# Mutations at the interface of a nanobody and ribonuclease P protein

The target is the ribonuclease P protein component of an unclassified Ferrovum.

Target sequence: MANEKSFVGCDFNAVLARRCGKRGKLFRLFALPNGLDYGRFGQTVAKKICPKAVSRNYMKRVTRQLFRKHASDLMGLDVVLMHQTPFTSFTYNDVALEFEYLVKAIQSCRDLSSI

Starting nanobody, numbered sequentially like the target: DVQLVESGGGLVQAGGSLRLSCAASGFTFSSYIMYWGRQAPGKGREWVSGISRSGTTTAYASSVKGRFTISRDNAKNTLYLQMNNLKPEDTALYYCVKGVPPSRYRRPPYDDGYYWGQGTQVTVSS

Backbone model:
């Protein structure tokens, strides 16, 4: 099963409403269990954060690739990524490290005892 | 009635191994993602590992990755956890957990959420 599916008809707001999120310097990730054999990924980047479309498209491509890299660890989760800070190819290693950290951190969202 | 009956816990020396089993009944086992969770003394419940409905995709908490292996046998309605190189920090009550129903891009109600078994105790002595 491919791990690159975007939210299609998925309630983006449902993931955010659960308020199970983790924050880094570059991103906030939110997650909600989905009962499927794969993860689903959605993301936003505000124009005020990153005015140039080419830069926003670069950032979205990088994070989509990172989501695919971590697909096994994100199985069964709907994940929303909110970009907080623009980045470029010069900082890719920092971006990848933060993404990995946040993937580990959001595993706690599988514990629904708090819900 | 959903029932999840864990077994295979016990007392083991650090560095040792245990294999946990979970017999499932009262639902279509192969239709659900399954998890192992645990609760250490004085701690909240924590997610340990998960496995896809077909068994082909697995995920692990970072504290157990490389040491624990989740598996399932859908013909026998059984979930397994092989635990190797056990550490005192792994001491906990281990729970079999039935996952939430598959999403159709809608949130499920709370009462259709996870179902947790009674647990099996794992104690790792130093």

All structures and binding effects described here are computed, and none has been measured.

## CDR3 and the CDR2 contacts

The first candidate combines p.Pro101Tyr and p.Tyr105Val in the binder's CDR3, where Pro101 grazes target Asn34 and Gly35, and Tyr105 grazes target Arg40. It scores far below the incumbent (the best design so far, here the starting nanobody). No reliable pose emerges. Such light contacts hardly explain this, although replacing a rigid proline could alter the loop's shape.

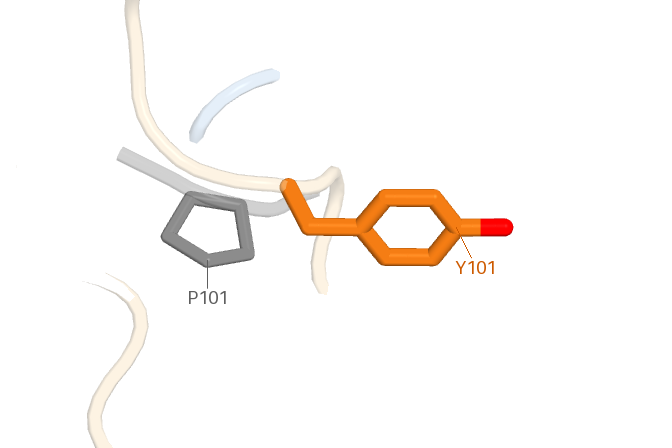
The site of p.Pro101Tyr, with the old side chain gray and the new one orange; target residues, blue in close-ups, are too distant to appear. Dashes in these pictures mark polar contacts in a single prediction; a bond that most other predictions lack is treated as absent in the text.

In CDR2, p.Thr57Leu replaces a threonine that rests against target Ser72 and Met75. Predicted binding is reduced, and the placement of the binder becomes uncertain. Leucine is longer and lacks a hydroxyl, and either difference may suit this partly polar site poorly.

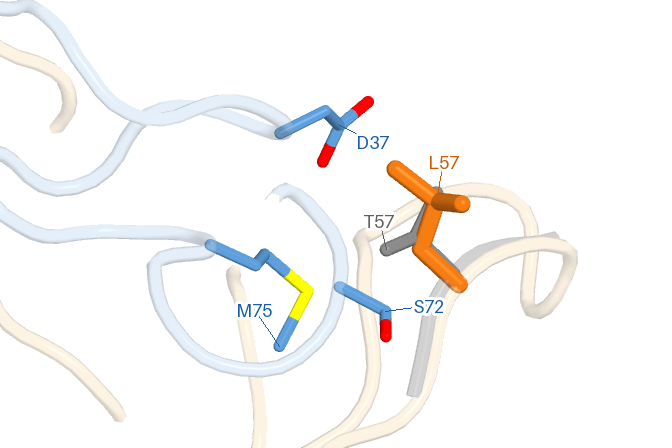
The p.Thr57Leu mutation with target Asp37, Ser72 and Met75.

The pair p.Tyr105Arg and p.Tyr114Phe alters CDR3. Tyr105 only brushes target Arg40, whereas Tyr114 lies against target Pro33, Arg110 and Leu112 and hydrogen-bonds to the Arg110 backbone. Predicted binding is essentially unchanged, so the incumbent stays. Arg105 finds no lasting partner and Phe114 retains only Pro33, suggesting that the hydrogen bond is dispensable.

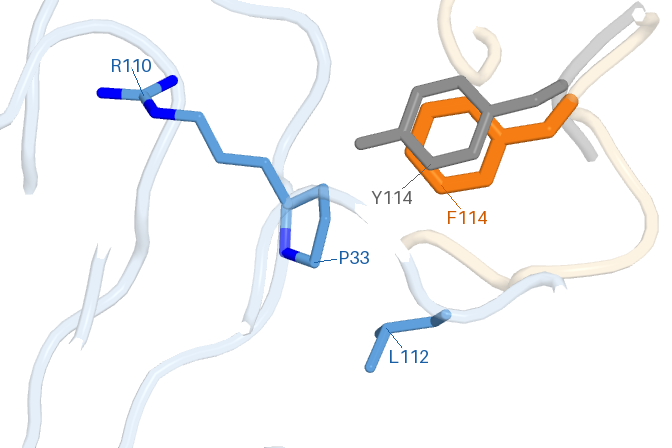
The p.Tyr114Phe mutation with target Pro33, Arg110 and Leu112.

With p.Ser52Lys, the change falls on a CDR2 serine that sits against target Asp37. The modelled interface deteriorates sharply, leaving no dependable pose. Lysine could in principle pair with the aspartate, but binder Arg53 already does so, and a long side chain may not fit.

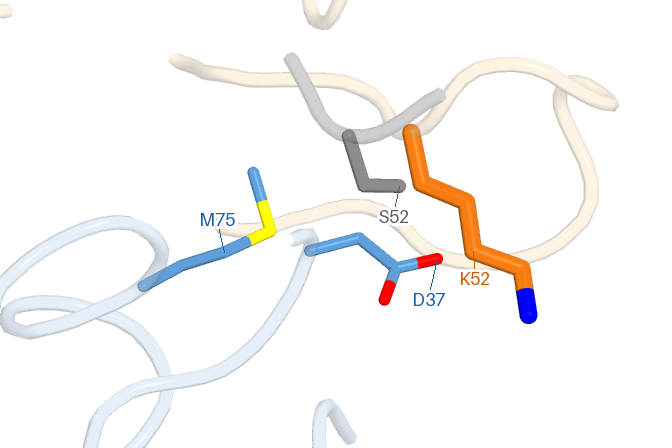
The p.Ser52Lys mutation with target Asp37 and Met75.

## CDR1 and CDR2 against the target's loops

The CDR1 mutation p.Ile33Leu concerns a residue touching target Gly35, Leu36 and Met75. This candidate scores above the incumbent and replaces it. Leu33 keeps Gly35 and Leu36 but no longer meets Met75. Added contact therefore cannot explain the gain; moving the side-chain branch away from the backbone may allow an easier fit against the loop.

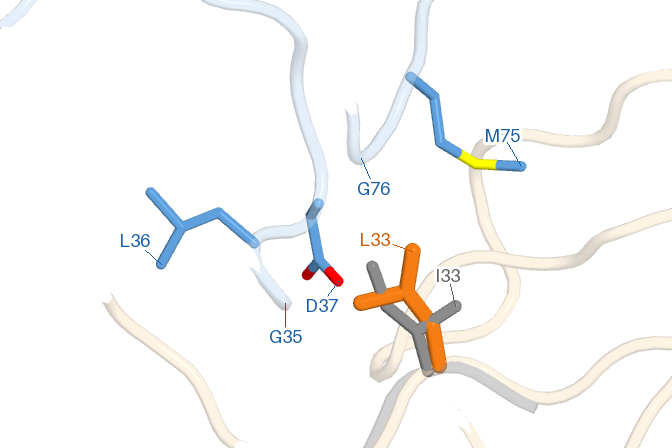
The p.Ile33Leu mutation with target Gly35, Leu36, Asp37 and Met75.

Next, p.Ser52Leu is paired with p.Ala59Leu in CDR2. Ser52 adjoins target Asp37, while Ala59 lightly touches target Ser72, Asp73 and Met75. The pair is predicted to impair binding severely, and no convincing pose is found. Crowding at position 52 would agree with the lysine result, but the effect of Leu59 cannot be separated.

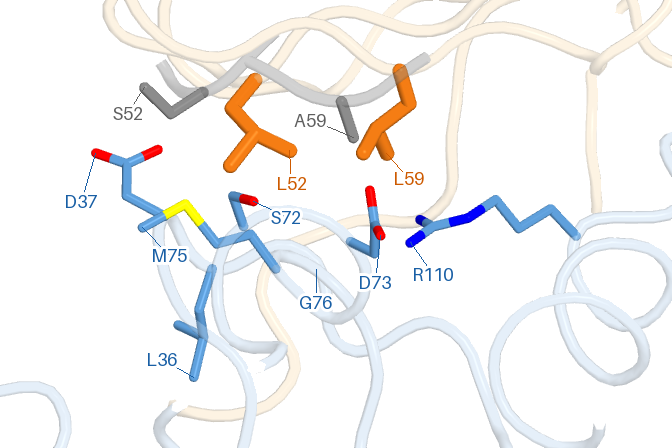
The p.Ser52Leu and p.Ala59Leu mutations with target Asp37, Ser72, Asp73 and Met75.

On its own, p.Ser52Trp puts an indole ring in place of the serine beside target Asp37. The candidate scores far below the incumbent and cannot be placed reliably. Since aromatic and charged replacements behave alike, size is the likely common cause.

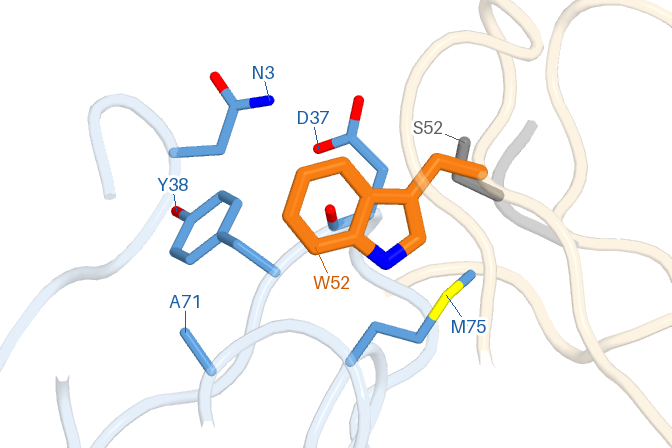
The p.Ser52Trp mutation with target Asp37, Tyr38 and Met75.

Another candidate joins p.Ala59Met in CDR2 to p.Ser103Ala in CDR3. Ala59 skims target Ser72, Asp73 and Met75, and Ser103 shares a backbone hydrogen bond with target Asn34. The modelled interface improves, and both mutations enter the incumbent. Met59 reaches target Met75 and Arg110, while Ala103 keeps the backbone bond and nestles against Asn34.

The pose also shifts. Binder Leu33 meets target Met75, binder Tyr35 hydrogen-bonds to Arg110, and binder Tyr114 touches Pro33, while binder Trp47 leaves Leu112. Flexible, nonpolar methionine plausibly fills space that alanine leaves empty, but neither mutation can be credited alone.

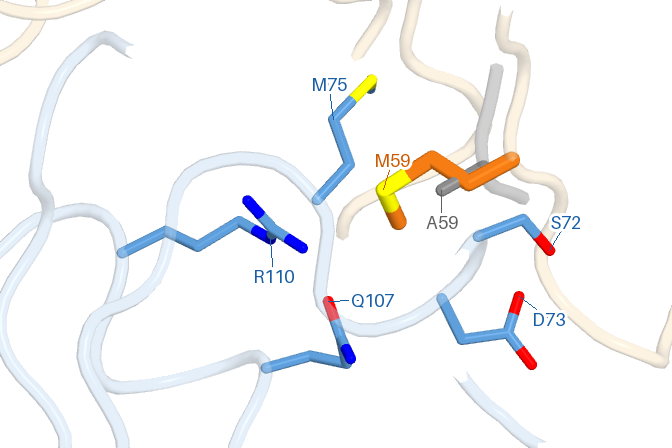
The p.Ala59Met mutation with target Ser72, Asp73, Met75, Gln107 and Arg110.

The mutations p.Ser52Phe and p.Arg106Gly remove the serine against target Asp37 and a CDR3 arginine with no consistent partner. Together they are predicted to destabilize the complex greatly, and the pose is unresolved. Bulk at position 52 could suffice as an explanation, although glycine may also loosen CDR3.

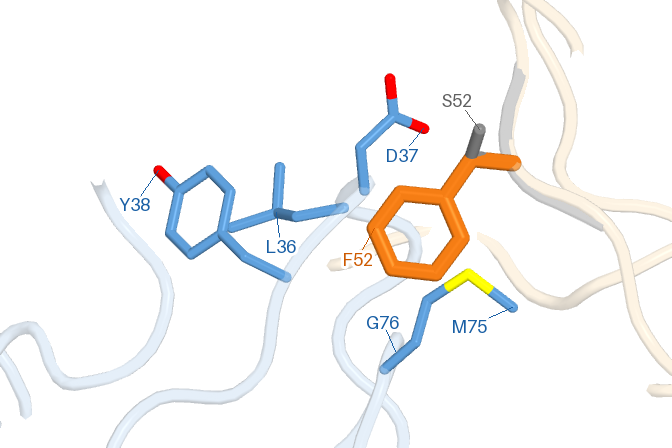
The p.Ser52Phe mutation laid onto the incumbent's pose, with target Leu36, Asp37, Tyr38 and Met75.

Within CDR2, p.Arg53Val accompanies p.Thr57Ile. Arg53 lies along target Asp37, forming both a salt bridge and a backbone hydrogen bond, and Thr57 contacts target Ser72 and Met75. Predicted binding is greatly reduced, with no trustworthy pose. Valine cannot form the salt bridge, and isoleucine, like leucine earlier, adds bulk and removes the hydroxyl at position 57. Either or both may be responsible.

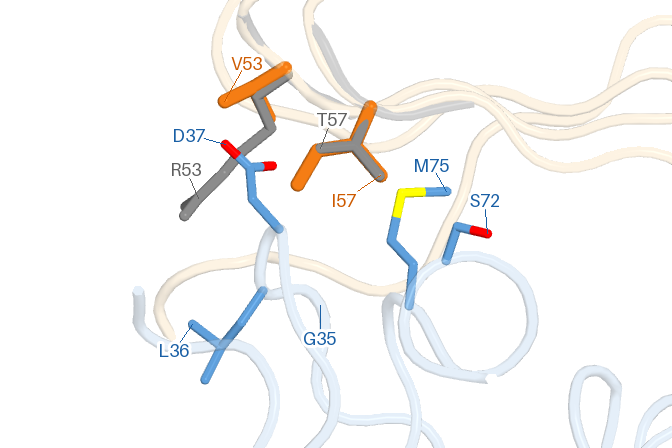
The p.Arg53Val and p.Thr57Ile mutations laid onto the incumbent's pose, with target Asp37, Ser72 and Met75.

The neighbouring mutation p.Thr58Ile affects a CDR2 residue in marginal contact with target Ser72. The candidate scores level with the incumbent and is not retained. Isoleucine makes the same faint contact, so this side chain probably lies outside the working interface.

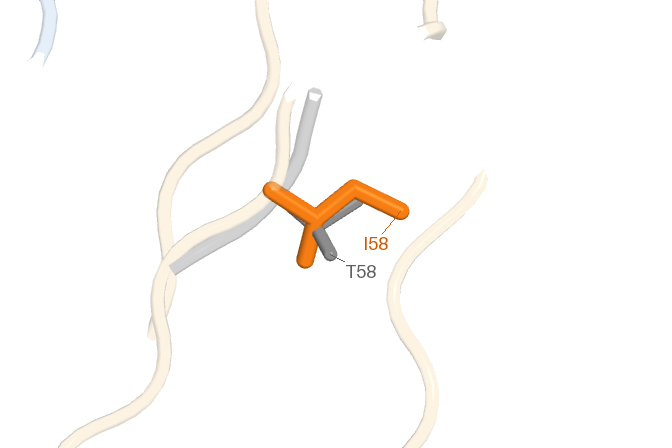
The site of p.Thr58Ile, with no target residue near enough to be drawn.

In CDR1, p.Leu33Ala shortens the side chain now resting on target Gly35, Leu36 and Met75. The modelled interface deteriorates markedly. The binder shifts and Ala33 touches Asp37 instead. Binder Tyr35 abandons target Arg110 to hydrogen-bond with the Leu36 backbone, and binder Val100 trades target Pro33 for a backbone bond with Gly35. Binder Glu46 also approaches the like-charged target Asp111. A substantial nonpolar side chain at position 33 thus appears to hold the surrounding contacts in register.

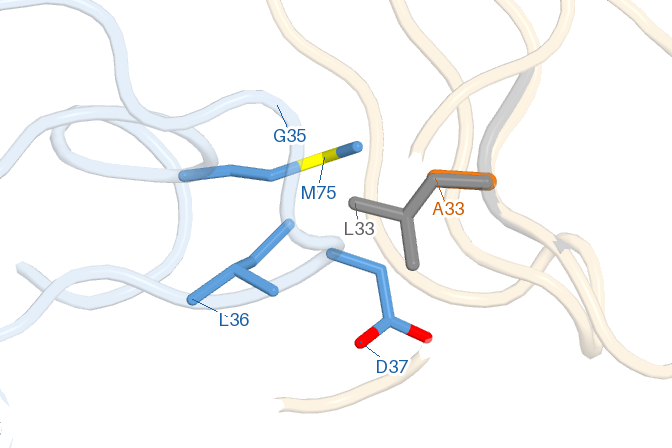
The p.Leu33Ala mutation, with the old binder laid onto the new pose, beside target Gly35, Leu36, Asp37 and Met75.

## Contacts around target Asn34, Asp37 and Arg110

The CDR3 pair p.Pro101Ala and p.Ala103Gly trims a proline grazing target Asn34 and Gly35 and an alanine that touches and backbone-bonds to Asn34. Predicted binding is little changed, and the incumbent stands. Ala101 remains peripheral, and Gly103 keeps the bond without the packing. Binder Pro102 now meets target Gly35, and binder Tyr105 meets Asp11 and Ala14. Position 103 seems to act mainly through its backbone, and the tolerance of Ala101 argues that proline itself is not required.

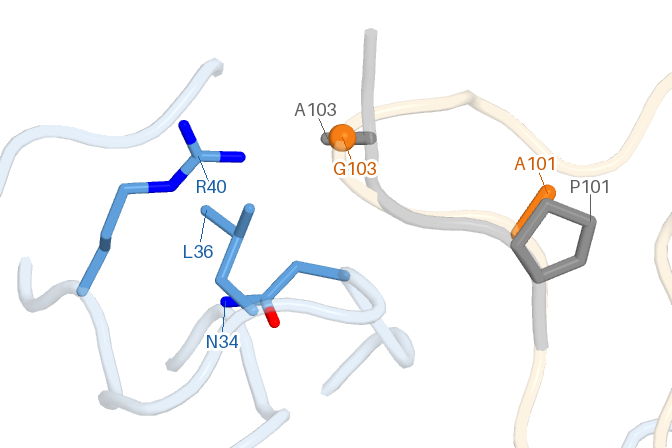
The p.Pro101Ala and p.Ala103Gly mutations with target Asn34, Leu36 and Arg40.

Further along CDR3, p.Tyr114Pro replaces a ring that contacts target Pro33, Arg110 and Asp111. The mutation is predicted to stabilize the complex and is carried forward. Pro114 touches only Asp111, and binder Leu33 loses target Met75. The contacts do not account for the gain; proline may restrain the base of the loop in a way that tyrosine and phenylalanine cannot.

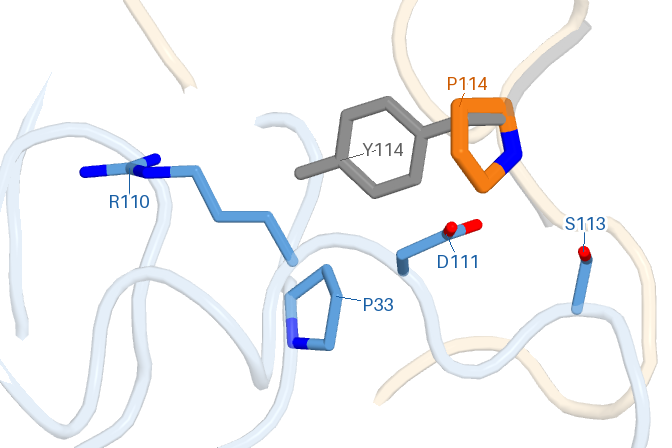
The p.Tyr114Pro mutation with target Pro33, Arg110, Asp111 and Ser113.

The CDR1 mutation p.Tyr35Phe deletes the hydroxyl from a residue that both leans on and hydrogen-bonds to target Arg110. The modelled interface neither improves nor deteriorates appreciably, so tyrosine stays. Phe35 still lies against the arginine, implying that the ring matters more than the bond.

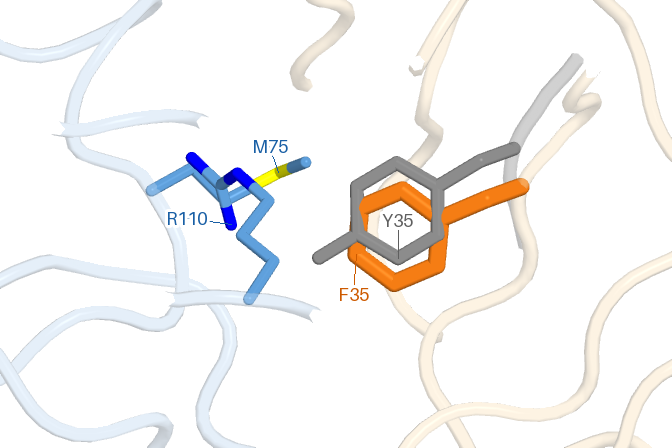
The p.Tyr35Phe mutation with target Met75 and Arg110.

The same p.Tyr35Phe, facing target Arg110, is then combined with p.Val100Ile, at a CDR3 valine touching target Pro33. This candidate scores about the same as the incumbent and is set aside. Phe35 keeps Arg110, and Ile100 extends to Asn34 as well as Pro33. Binder Tyr105 gains a backbone hydrogen bond to target Arg40 and binder Pro108 reaches Ala14, but binder Met59 loses Met75 and Arg110. Gains and losses may cancel.

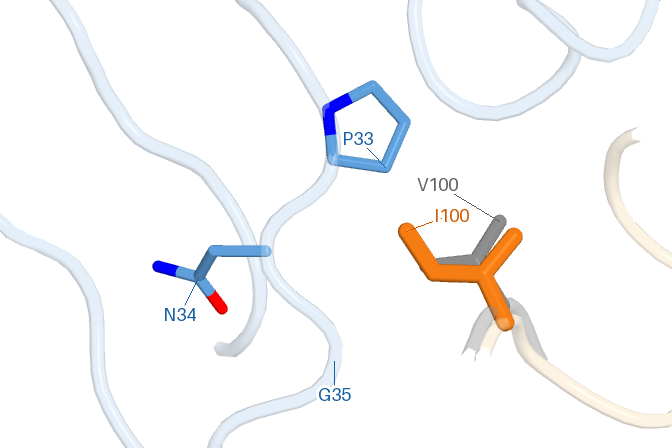
The p.Val100Ile mutation with target Pro33, Asn34 and Gly35.

With p.Ser52Arg, a guanidinium group is introduced where the CDR2 serine meets target Asp37. Predicted binding is severely reduced, and no credible pose remains. As with lysine, a complementary charge apparently cannot make up for the added size.

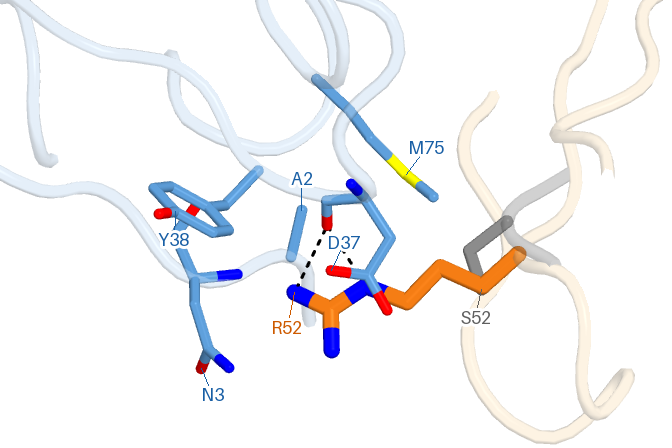
The p.Ser52Arg mutation with target Asp37, Tyr38 and Met75.

## The resulting interface

The best design carries p.Ile33Leu, p.Ala59Met, p.Ser103Ala and p.Tyr114Pro. It scores far above the starting nanobody, and its interface is predicted with confidence.

Its sequence is: DVQLVESGGGLVQAGGSLRLSCAASGFTFSSYLMYWGRQAPGKGREWVSGISRSGTTTMYASSVKGRFTISRDNAKNTLYLQMNNLKPEDTALYYCVKGVPPARYRRPPYDDGPYWGQGTQVTVSS

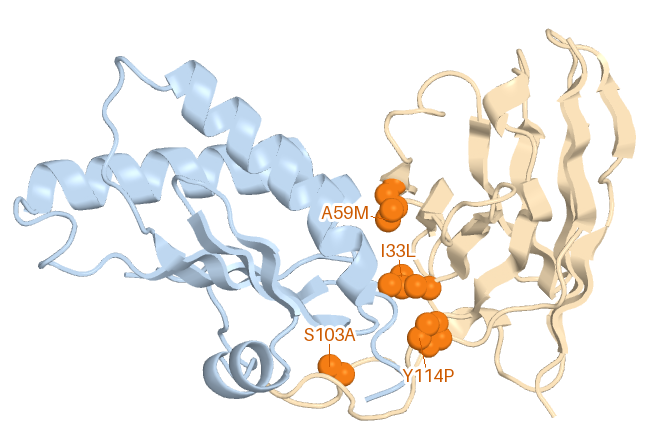
The whole final complex, with the target pale blue, the binder pale orange and side chains that differ from the start as orange spheres.

Along the target stretch from Pro33 to Asp37, the predictions favor a nonpolar side chain of leucine's size and shape at binder position 33, a small serine at 52, and Arg53 paired with Asp37. Valine or isoleucine at 100 covers target Pro33, and a small residue at 103 offers its backbone to Asn34.

Around target Ser72, Met75 and Arg110, they favor threonine at binder position 57, an aromatic ring at 35, and methionine at 59, although the latter is tested only alongside Ala103. Proline is preferred at 114, beside target Asp111. Framework Trp47 adds contacts with target Gln107, Arg110 and Asp111, and binder Arg106 with Gly9, Cys10 and Asp11, though neither is tested alone.

The predictions most strongly disfavor enlarging position 52, whatever the chemistry, and shrinking position 33 to alanine. They also argue against larger hydrophobic residues at 57 and, less certainly, against losing Arg53 or combining Tyr101 with Val105.